Side-chain replacements in a nanobody against a bacterial toxin

The target is a toxin from the Terrabacteria group.

Target sequence: MYKLKPEPQFKKDYRQLKRVHPELINDLMQALEQLQINGIVNQEYQPHVLKNRGGNYNGHYEFHLLDGKVDILVIYMPHKTNPVIRLVRIGGHDELFHGSLN

Starting nanobody, numbered sequentially along the chain: QVQLQESGGGLVQPGGSLRLSCAASGFTFSQWSMYWVRQAPEKGLEWVSTIRSTGRIKYYKDSVKGRFTVSRDNAKNTLYLQMNSLKPEDAAQYYCAKGSGGGRPDRVDFDSRGQGTQVTVSS

In silico complex, binder last:
Amino acid sequence: MYKLKPEPQFKKDYRQLKRVHPELINDLMQALEQLQINGIVNQEYQPHVLKNRGGNYNGHYEFHLLDGKVDILVIYMPHKTNPVIRLVRIGGHDELFHGSLN
Amino acid sequence: QVQLQESGGGLVQPGGSLRLSCAASGFTFSQWSMYWVRQAPEKGLEWVSTIRSTGRIKYYKDSVKGRFTVSRDNAKNTLYLQMNSLKPEDAAQYYCAKGSGGGRPDRVDFDSRGQGTQVTVSS
Repeated sequence: MYKLKPEPQFKKDYRQLKRVHPELINDLMQALEQLQINGIVNQEYQPHVLKNRGGNYNGHYEFHLLDGKVDILVIYMPHKTNPVIRLVRIGGHDELFHGSLN
Repeated sequence: QVQLQESGGGLVQPGGSLRLSCAASGFTFSQWSMYWVRQAPEKGLEWVSTIRSTGRIKYYKDSVKGRFTVSRDNAKNTLYLQMNSLKPEDAAQYYCAKGSGGGRPDRVDFDSRGQGTQVTVSS
């Protein structure tokens, strides 16, 4: 089991997601449950480490929520040694990376 | 190597039911979304249903909502489609398909599919 620690901005992002894309909340909760239990999400969420085009989030982890019209990302950061995962952001690619790609 | 094998098709009367199965191997079935798609002779591939990896989140084409139920058994690497109240327009070759990751539930976006199983609806 991993302890999920949402940052203040993540909490704000979540409230916006629930208001604007309520249809994605079940998918988000399932993915977070996988993080809590396993420390990773299933491959269908395309988890990976941000490298060259993540901007301020290079070195962080991301996964994708399914939405037929928009690409919504969740950014998180596992602790190096403790079973703790910081939940950092939820948002669209442009919003999170200011126009950076990949 | 991804292998998908559909079964359970057949001939039914309008209003009848069929249960399709799809046996999967060559990948970690429980990690991936799965799709049902279909193709009638005069049409391209048509998306029917999507089920996420845990089986708890399901999506359906509007015309089959309430009549079709997708499910999966991750212990048996098997995908199912229960089709009730079948109509002539449901007649098609039905395929199961493995998602390619990040796929949209309302699109045909898969990297592998099986040979299909025929569903025929006639009086």

Every statement about binding here, like every structure, comes from computation rather than measurement.

Round 1. What does T54S+I57L, in the binder's CDR2, do to the starting design?

Result: Predicted affinity rises, and this variant becomes the incumbent. Binder Ser54 keeps threonine's hydrogen bond to target Gln30 but, lacking the methyl group, no longer packs against it. Leu57 lies against target Asn26, Asp27 and Gln30, as isoleucine did. These contacts do not explain the gain, and neither replacement can be credited alone.

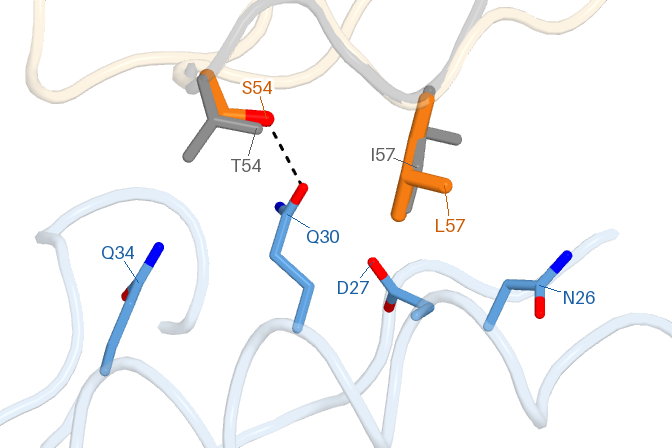
T54S+I57L, with old side chains in gray, new ones in orange, and target Asn26, Asp27, Gln30 and Gln34 in blue. Dashes in these pictures mark polar contacts in a single prediction; the discussion ignores those that don't recur across predictions.

Round 2. How does S54H compare with the incumbent?

Result: Predicted binding is about level, so Ser54 stays. Histidine only grazes target Gln30, giving up the hydrogen bond, while binder Ser53 gains packing against target Glu44. Either that bond matters little or the new packing offsets its loss.

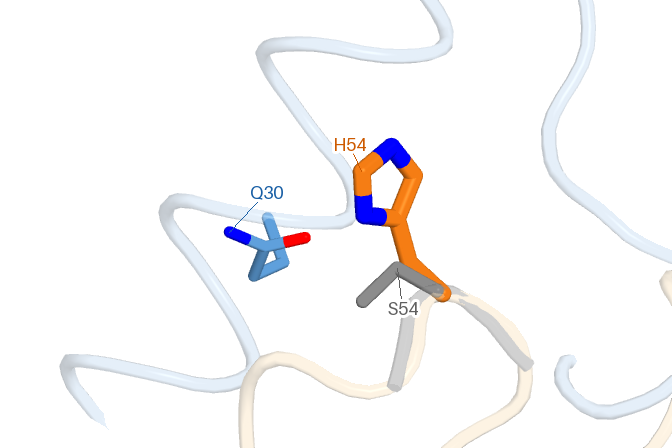
S54H beside target Gln30.

Round 3. What follows from L57Y+R104S, spanning CDR2 and CDR3?

Result: The pair underperforms in silico. Binder Tyr57 keeps target Asn26 and Gln30 but loses Asp27. Ser104 trades arginine's packing against target Asp67 and Lys69 for a backbone hydrogen bond with Leu66. Binder Arg52 also gains target Gln30 while losing its Glu44 salt bridge and its packing against Glu44 and Tyr45, an indirect change that may account for the loss.

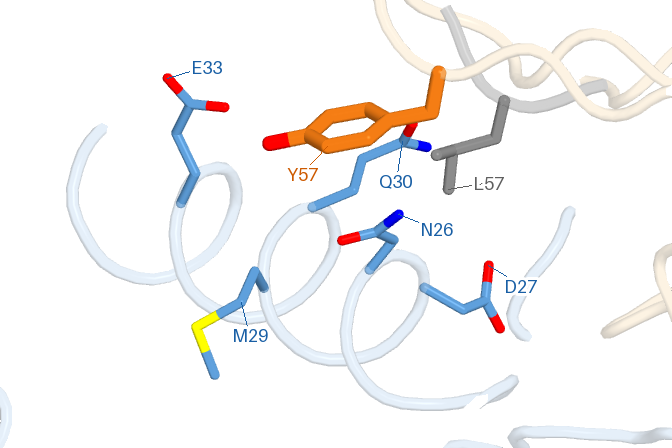
L57Y near target Asn26, Asp27 and Gln30.

Round 4. How does the binder fare with Y59L+R104W?

Result: The predicted loss is large, and no reliable binding arrangement emerges. In the incumbent, CDR2 Tyr59 brushes target Asp27 and Leu66, and Arg104 rests against target Asp67 and Lys69. A bulky, uncharged tryptophan may suit that charged loop poorly, but its effect cannot be separated from the leucine's.

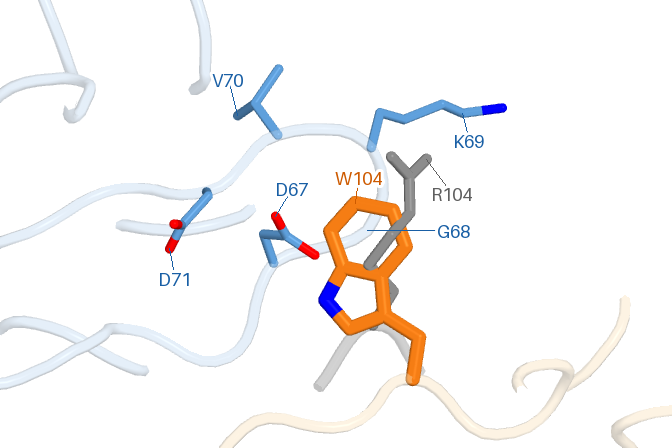
R104W laid onto the earlier pose, near target Asp67, Gly68 and Lys69.

Round 5. What is the effect of Q31L in CDR1?

Result: The modelled interaction gets much weaker, leaving the binder's placement uncertain. Binder Gln31 nestles against target Asn42 and Gln43, hydrogen-bonds to Asn42 and the Gln43 backbone, and pairs its own backbone with that of Glu44. Leucine is similar in size but has no side-chain amide, which suggests that polar bonding matters here.

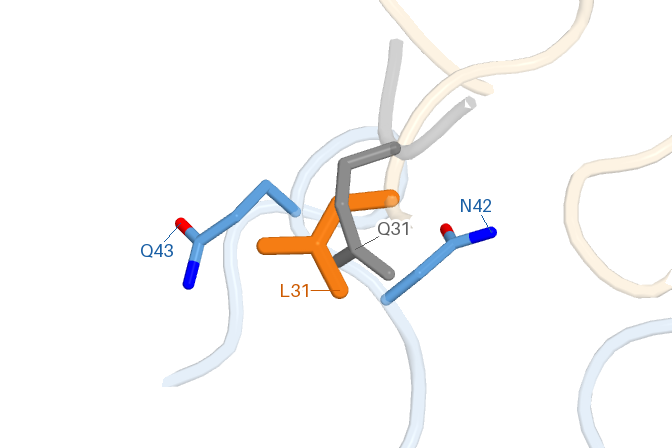
Q31L beside target Asn42 and Gln43.

Round 6. What happens with G101E in CDR3?

Result: Predicted affinity falls. Binder Gly101 lightly contacts target Glu44 and Gln46, whereas glutamate grazes only Gln46, and binder Gln31 loses its packing against target Gln43. Adding a side chain may constrain a loop that depends on glycine's flexibility.

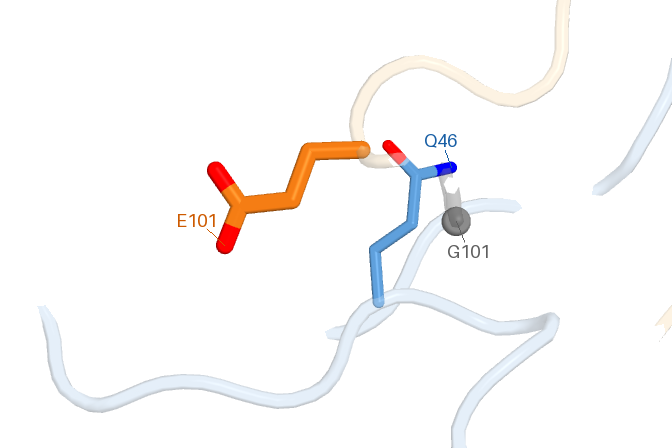
G101E near target Gln46, with the old binder laid onto the new pose.

Round 7. Where does R52S+R104S leave the design?

Result: It underperforms badly in silico and cannot be placed with confidence. Binder Arg52, in CDR2, forms salt bridges with target Asp27 and Glu44 and lies against Glu44, Tyr45 and Leu66. Serine has neither the reach nor the charge for this, a likely cause, although binder Arg104 is removed too.

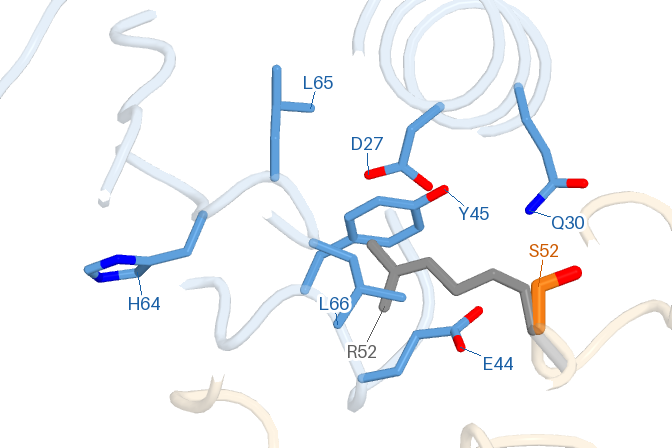
R52S laid onto the earlier pose, among target Asp27, Glu44, Tyr45 and Leu66.

Round 8. What does Q31I do?

Result: It brings a large predicted loss, with no dependable pose. Like leucine, isoleucine cannot make glutamine's side-chain hydrogen bonds to target Asn42 and Gln43. Two differently branched hydrophobic residues fare alike, pointing to the missing amide more than to shape.

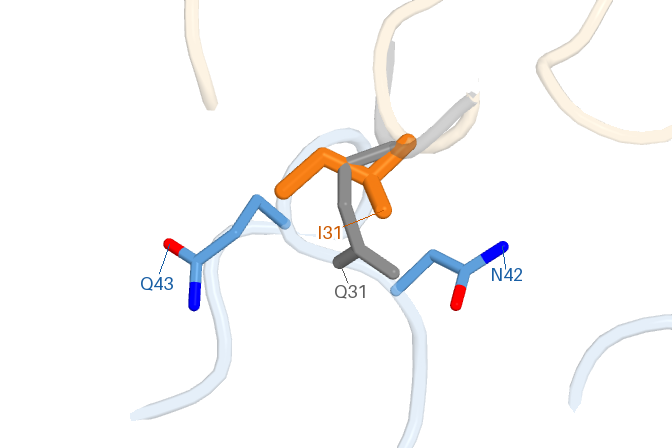
Q31I laid onto the earlier pose, beside target Asn42 and Gln43.

Round 9. How does the CDR2 pair R52D+L57Y perform?

Result: Predicted affinity falls sharply, and the complex is unresolved. Aspartate puts a negative charge where binder Arg52 bridges target Asp27 and Glu44, so repulsion is plausible. Tyr57, replacing the leucine against the target helix, also appears in round 3 and may contribute.

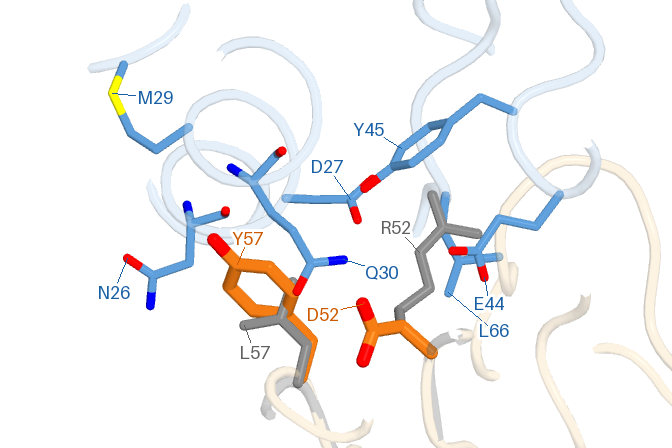
R52D+L57Y laid onto the earlier pose, near target Asn26, Asp27, Gln30 and Glu44.

Round 10. What comes of R52E+P105V?

Result: The modelled interaction is far weaker, with no trustworthy geometry. Glutamate reaches further than aspartate but would still face the target's acids with a like charge. The variant also removes CDR3 Pro105, whose ring sits against target Leu66 and Gly68, so the cost may be shared.

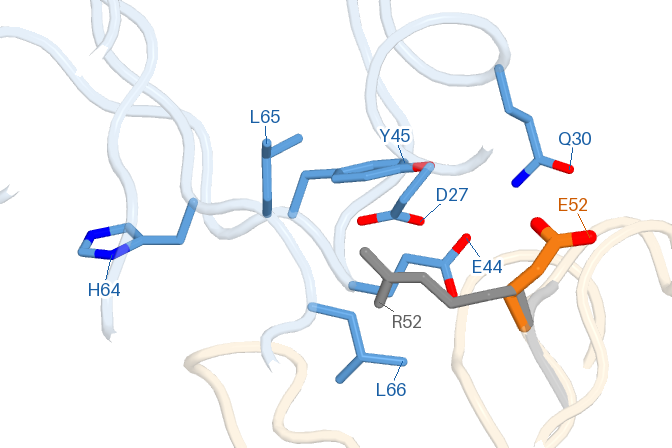
R52E laid onto the earlier pose, among target Asp27, Glu44, Tyr45 and Leu66.

Round 11. How does Y35M+L57G compare?

Result: This is a predicted loss. CDR1 Tyr35 skims target Leu66, while methionine finds no lasting contact. Binder Gly57 retains only a faint touch on target Gln30, where leucine covers Asn26, Asp27 and Gln30. Binder Arg52 also loses packing against target Glu44. A new backbone hydrogen bond from binder Ser30 to target Asn42 apparently does not make up for the lost packing.

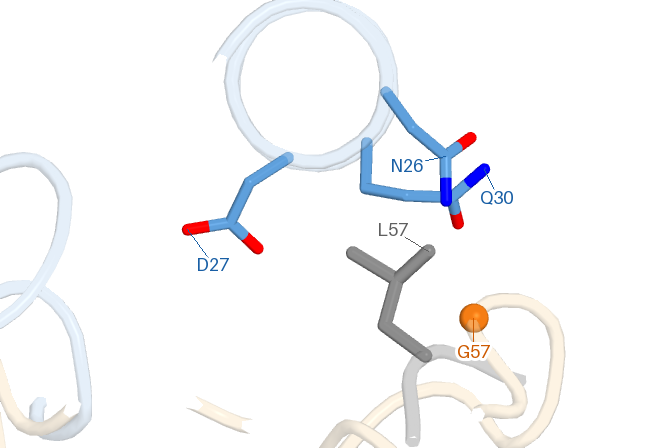
L57G beside target Asn26, Asp27 and Gln30.

Round 12. What does R52Y do by itself?

Result: Predicted affinity drops steeply, and the binder has no convincing placement. This replacement isolates binder position 52. Tyrosine is large and can hydrogen-bond, but it cannot form salt bridges with target Asp27 and Glu44, so bulk seems no substitute for arginine's charge.

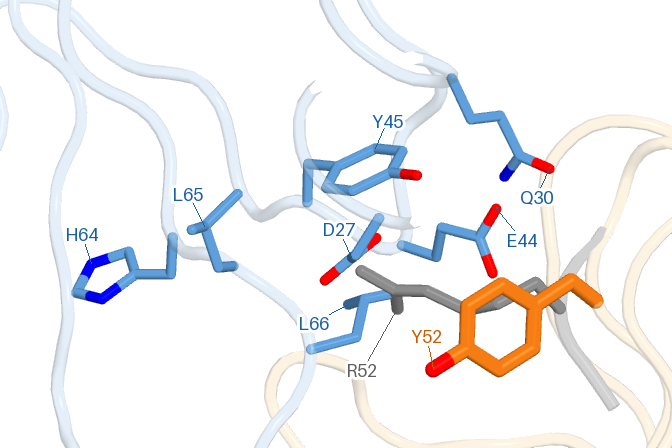
R52Y among target Asp27, Glu44, Tyr45 and Leu66.

Round 13. What happens with W32Y+R52Y?

Result: The variant underperforms by a wide margin in silico, again without a reliable pose. CDR1 Trp32 leans on target Gln43 and Glu44 in the incumbent. Since R52Y alone gives a large loss, this round says little about the smaller ring at binder position 32.

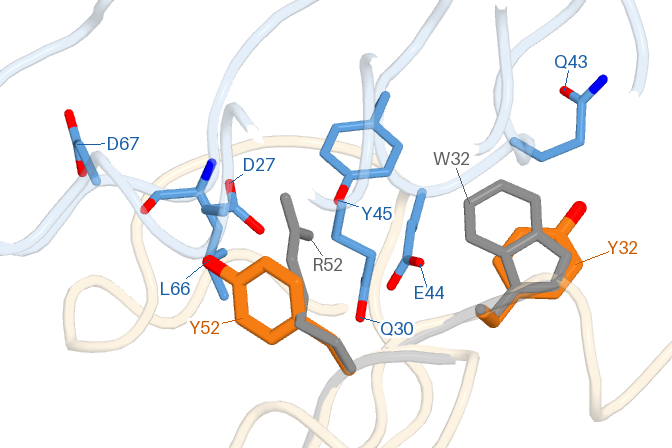
W32Y+R52Y laid onto the earlier pose, near target Asp27, Gln43, Glu44 and Tyr45.

Round 14. What is the effect of G102F in CDR3?

Result: The modelled interaction gets stronger, and Phe102 joins the incumbent. Glycine's backbone hydrogen bond to target Gln46 gives way to a glancing contact with the same residue. The contacts therefore do not explain the improvement, though the larger residue might favor a different loop shape.

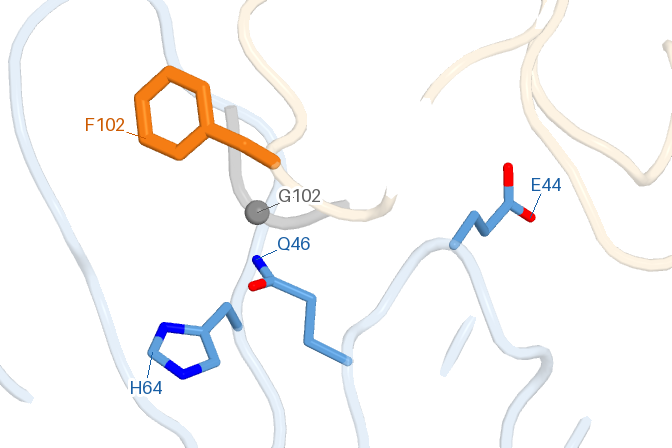
G102F near target Glu44, Gln46 and His64.

Round 15. How does S33A+F102H fare against the new incumbent?

Result: It suffers a large predicted loss. In CDR1, Ala33 keeps the backbone hydrogen bond to target Glu44 but loses the one made by serine's hydroxyl. Binder His102 brushes target Leu66 instead of Gln46. The missing hydroxyl, the more polar ring or their combination could be responsible.

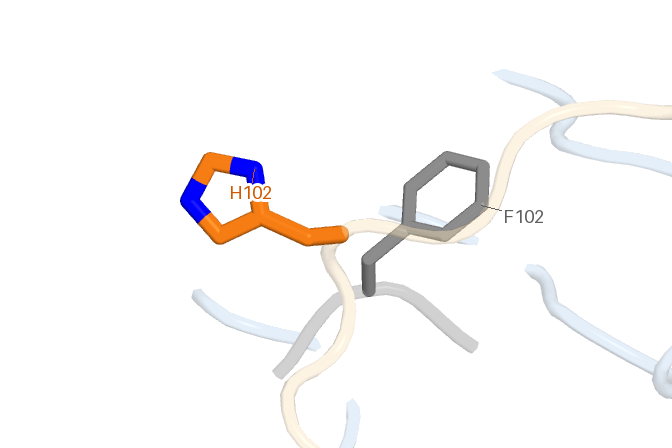
F102H with the old binder laid onto the new pose and no target residue near enough to draw.

Round 16. What follows from Q31S+P105G?

Result: Predicted affinity falls a long way, and the binder shifts on the target. Its Ser31 only skims target Asn42, Gln43 and Glu44, without glutamine's hydrogen bonds. Gly105 gives up proline's packing against target Leu66, Asp67 and Gly68, and binder Trp32 and Arg52 both lose packing against target Glu44. Serine may be too short and glycine too flexible, but neither is tested alone.

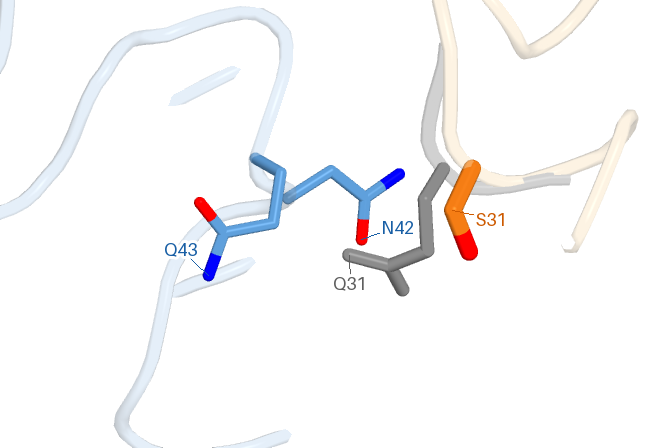
Q31S beside target Asn42 and Gln43.

Round 17. What does G101K do?

Result: The modelled interaction gets much weaker. Binder Lys101 keeps glycine's backbone hydrogen bond to target Gln46 and adds packing there, while binder Trp32 stops packing against target Glu44. These changes hardly explain so large a loss. Because glutamate also underperforms here, a need for glycine's small size or flexibility is likelier than a charge preference.

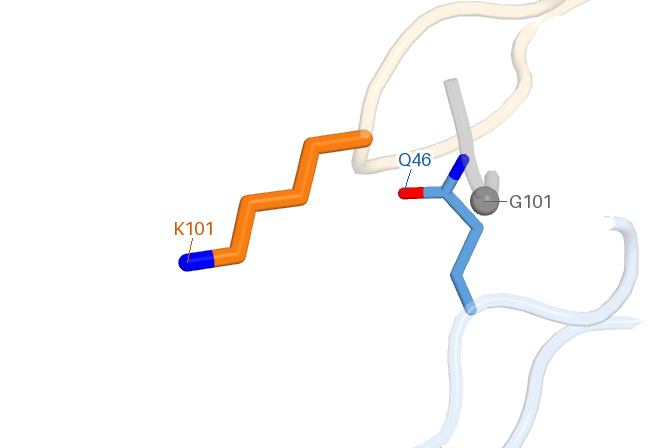
G101K near target Gln46, with the old binder laid onto the new pose.

Round 18. Where does R52S+S54D leave the design?

Result: The predicted loss is severe, and no credible complex forms. Binder Ser52 cannot replace arginine's salt bridges, and Asp54, replacing the serine bonded to target Gln30, adds negative charge near a target helix carrying Asp27 and Glu33. Earlier rounds suggest that losing arginine could suffice, so the aspartate's share is unknown.

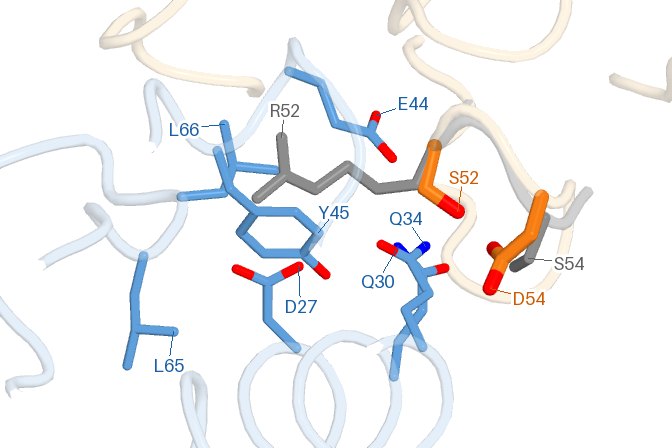
R52S+S54D laid onto the earlier pose, near target Asp27, Gln30 and Glu44.

Round 19. How does S33A+G103A compare?

Result: It outperforms the incumbent in silico, and both replacements are kept. Where CDR3 Gly103 only grazes target Leu66 and Asp67, alanine makes a backbone-to-backbone hydrogen bond with Leu66 and rests against Asp67. Binder Ala33 loses both of serine's hydrogen bonds to target Glu44, and binder Trp32 loses its packing there. Elsewhere, binder Tyr59 gains a hydrogen bond to target Asp27, binder Ser100 a backbone hydrogen bond to target Gln46, and binder Phe102 packing against target Asp67. A better-seated CDR3 may outweigh the losses, although neither replacement is isolated. Tolerance of Ala33 here also hints that histidine contributes to the loss in round 15.

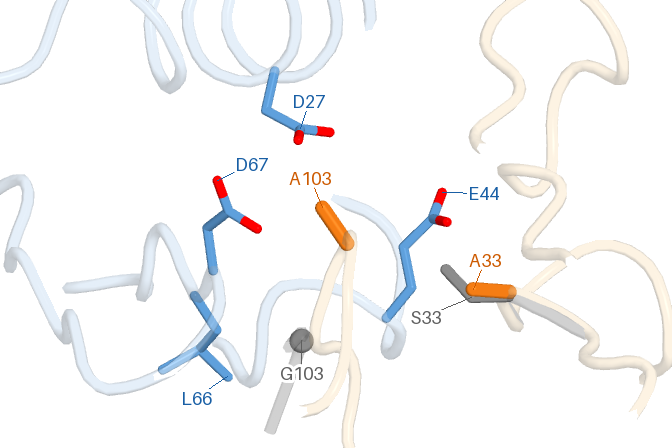
S33A+G103A near target Asp27, Glu44, Leu66 and Asp67, with the old binder laid onto the new pose.

The best design overall carries S33A+T54S+I57L+G102F+G103A and far outperforms the starting nanobody in silico, with a confidently predicted interface.

Final sequence: QVQLQESGGGLVQPGGSLRLSCAASGFTFSQWAMYWVRQAPEKGLEWVSTIRSSGRLKYYKDSVKGRFTVSRDNAKNTLYLQMNSLKPEDAAQYYCAKGSGFARPDRVDFDSRGQGTQVTVSS

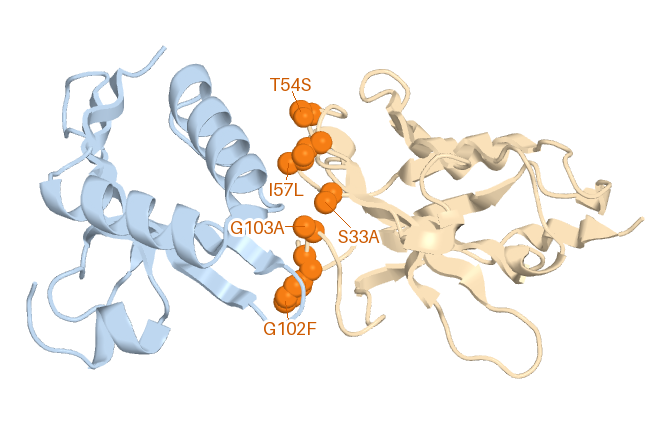
The whole final complex, with the target pale blue, the binder pale orange, and side chains that differ from the start as orange spheres.

Against this target, the predictions most clearly favor arginine at binder position 52, whose long, positive side chain bridges target Asp27 and Glu44, and glutamine at binder position 31, whose amide bonds to target Asn42 and Gln43. Every variant lacking either shows a large predicted loss. Around them, binder Ser53 hydrogen-bonds to target Asn42 and Glu44, and binder Arg56 pairs with target Glu33, though neither is varied. Leucine at binder position 57 appears to suit the target helix, while position 54 accepts serine or histidine.

In CDR3, the predictions favor glycine at 101, phenylalanine at 102 and, together with Ala33, alanine at 103. This loop meets the target from Leu66 to Lys69 through packing, backbone hydrogen bonds and complementary charges: binder Arg104 with target Asp67, and binder Asp106 with target Lys69.

The predictions argue against neutral or acidic residues at binder position 52, aliphatic ones at 31 and charged ones at 101. More tentatively, since the evidence comes from paired replacements, they discourage tyrosine or glycine at 57, histidine at 102, and giving up Arg104 or Pro105.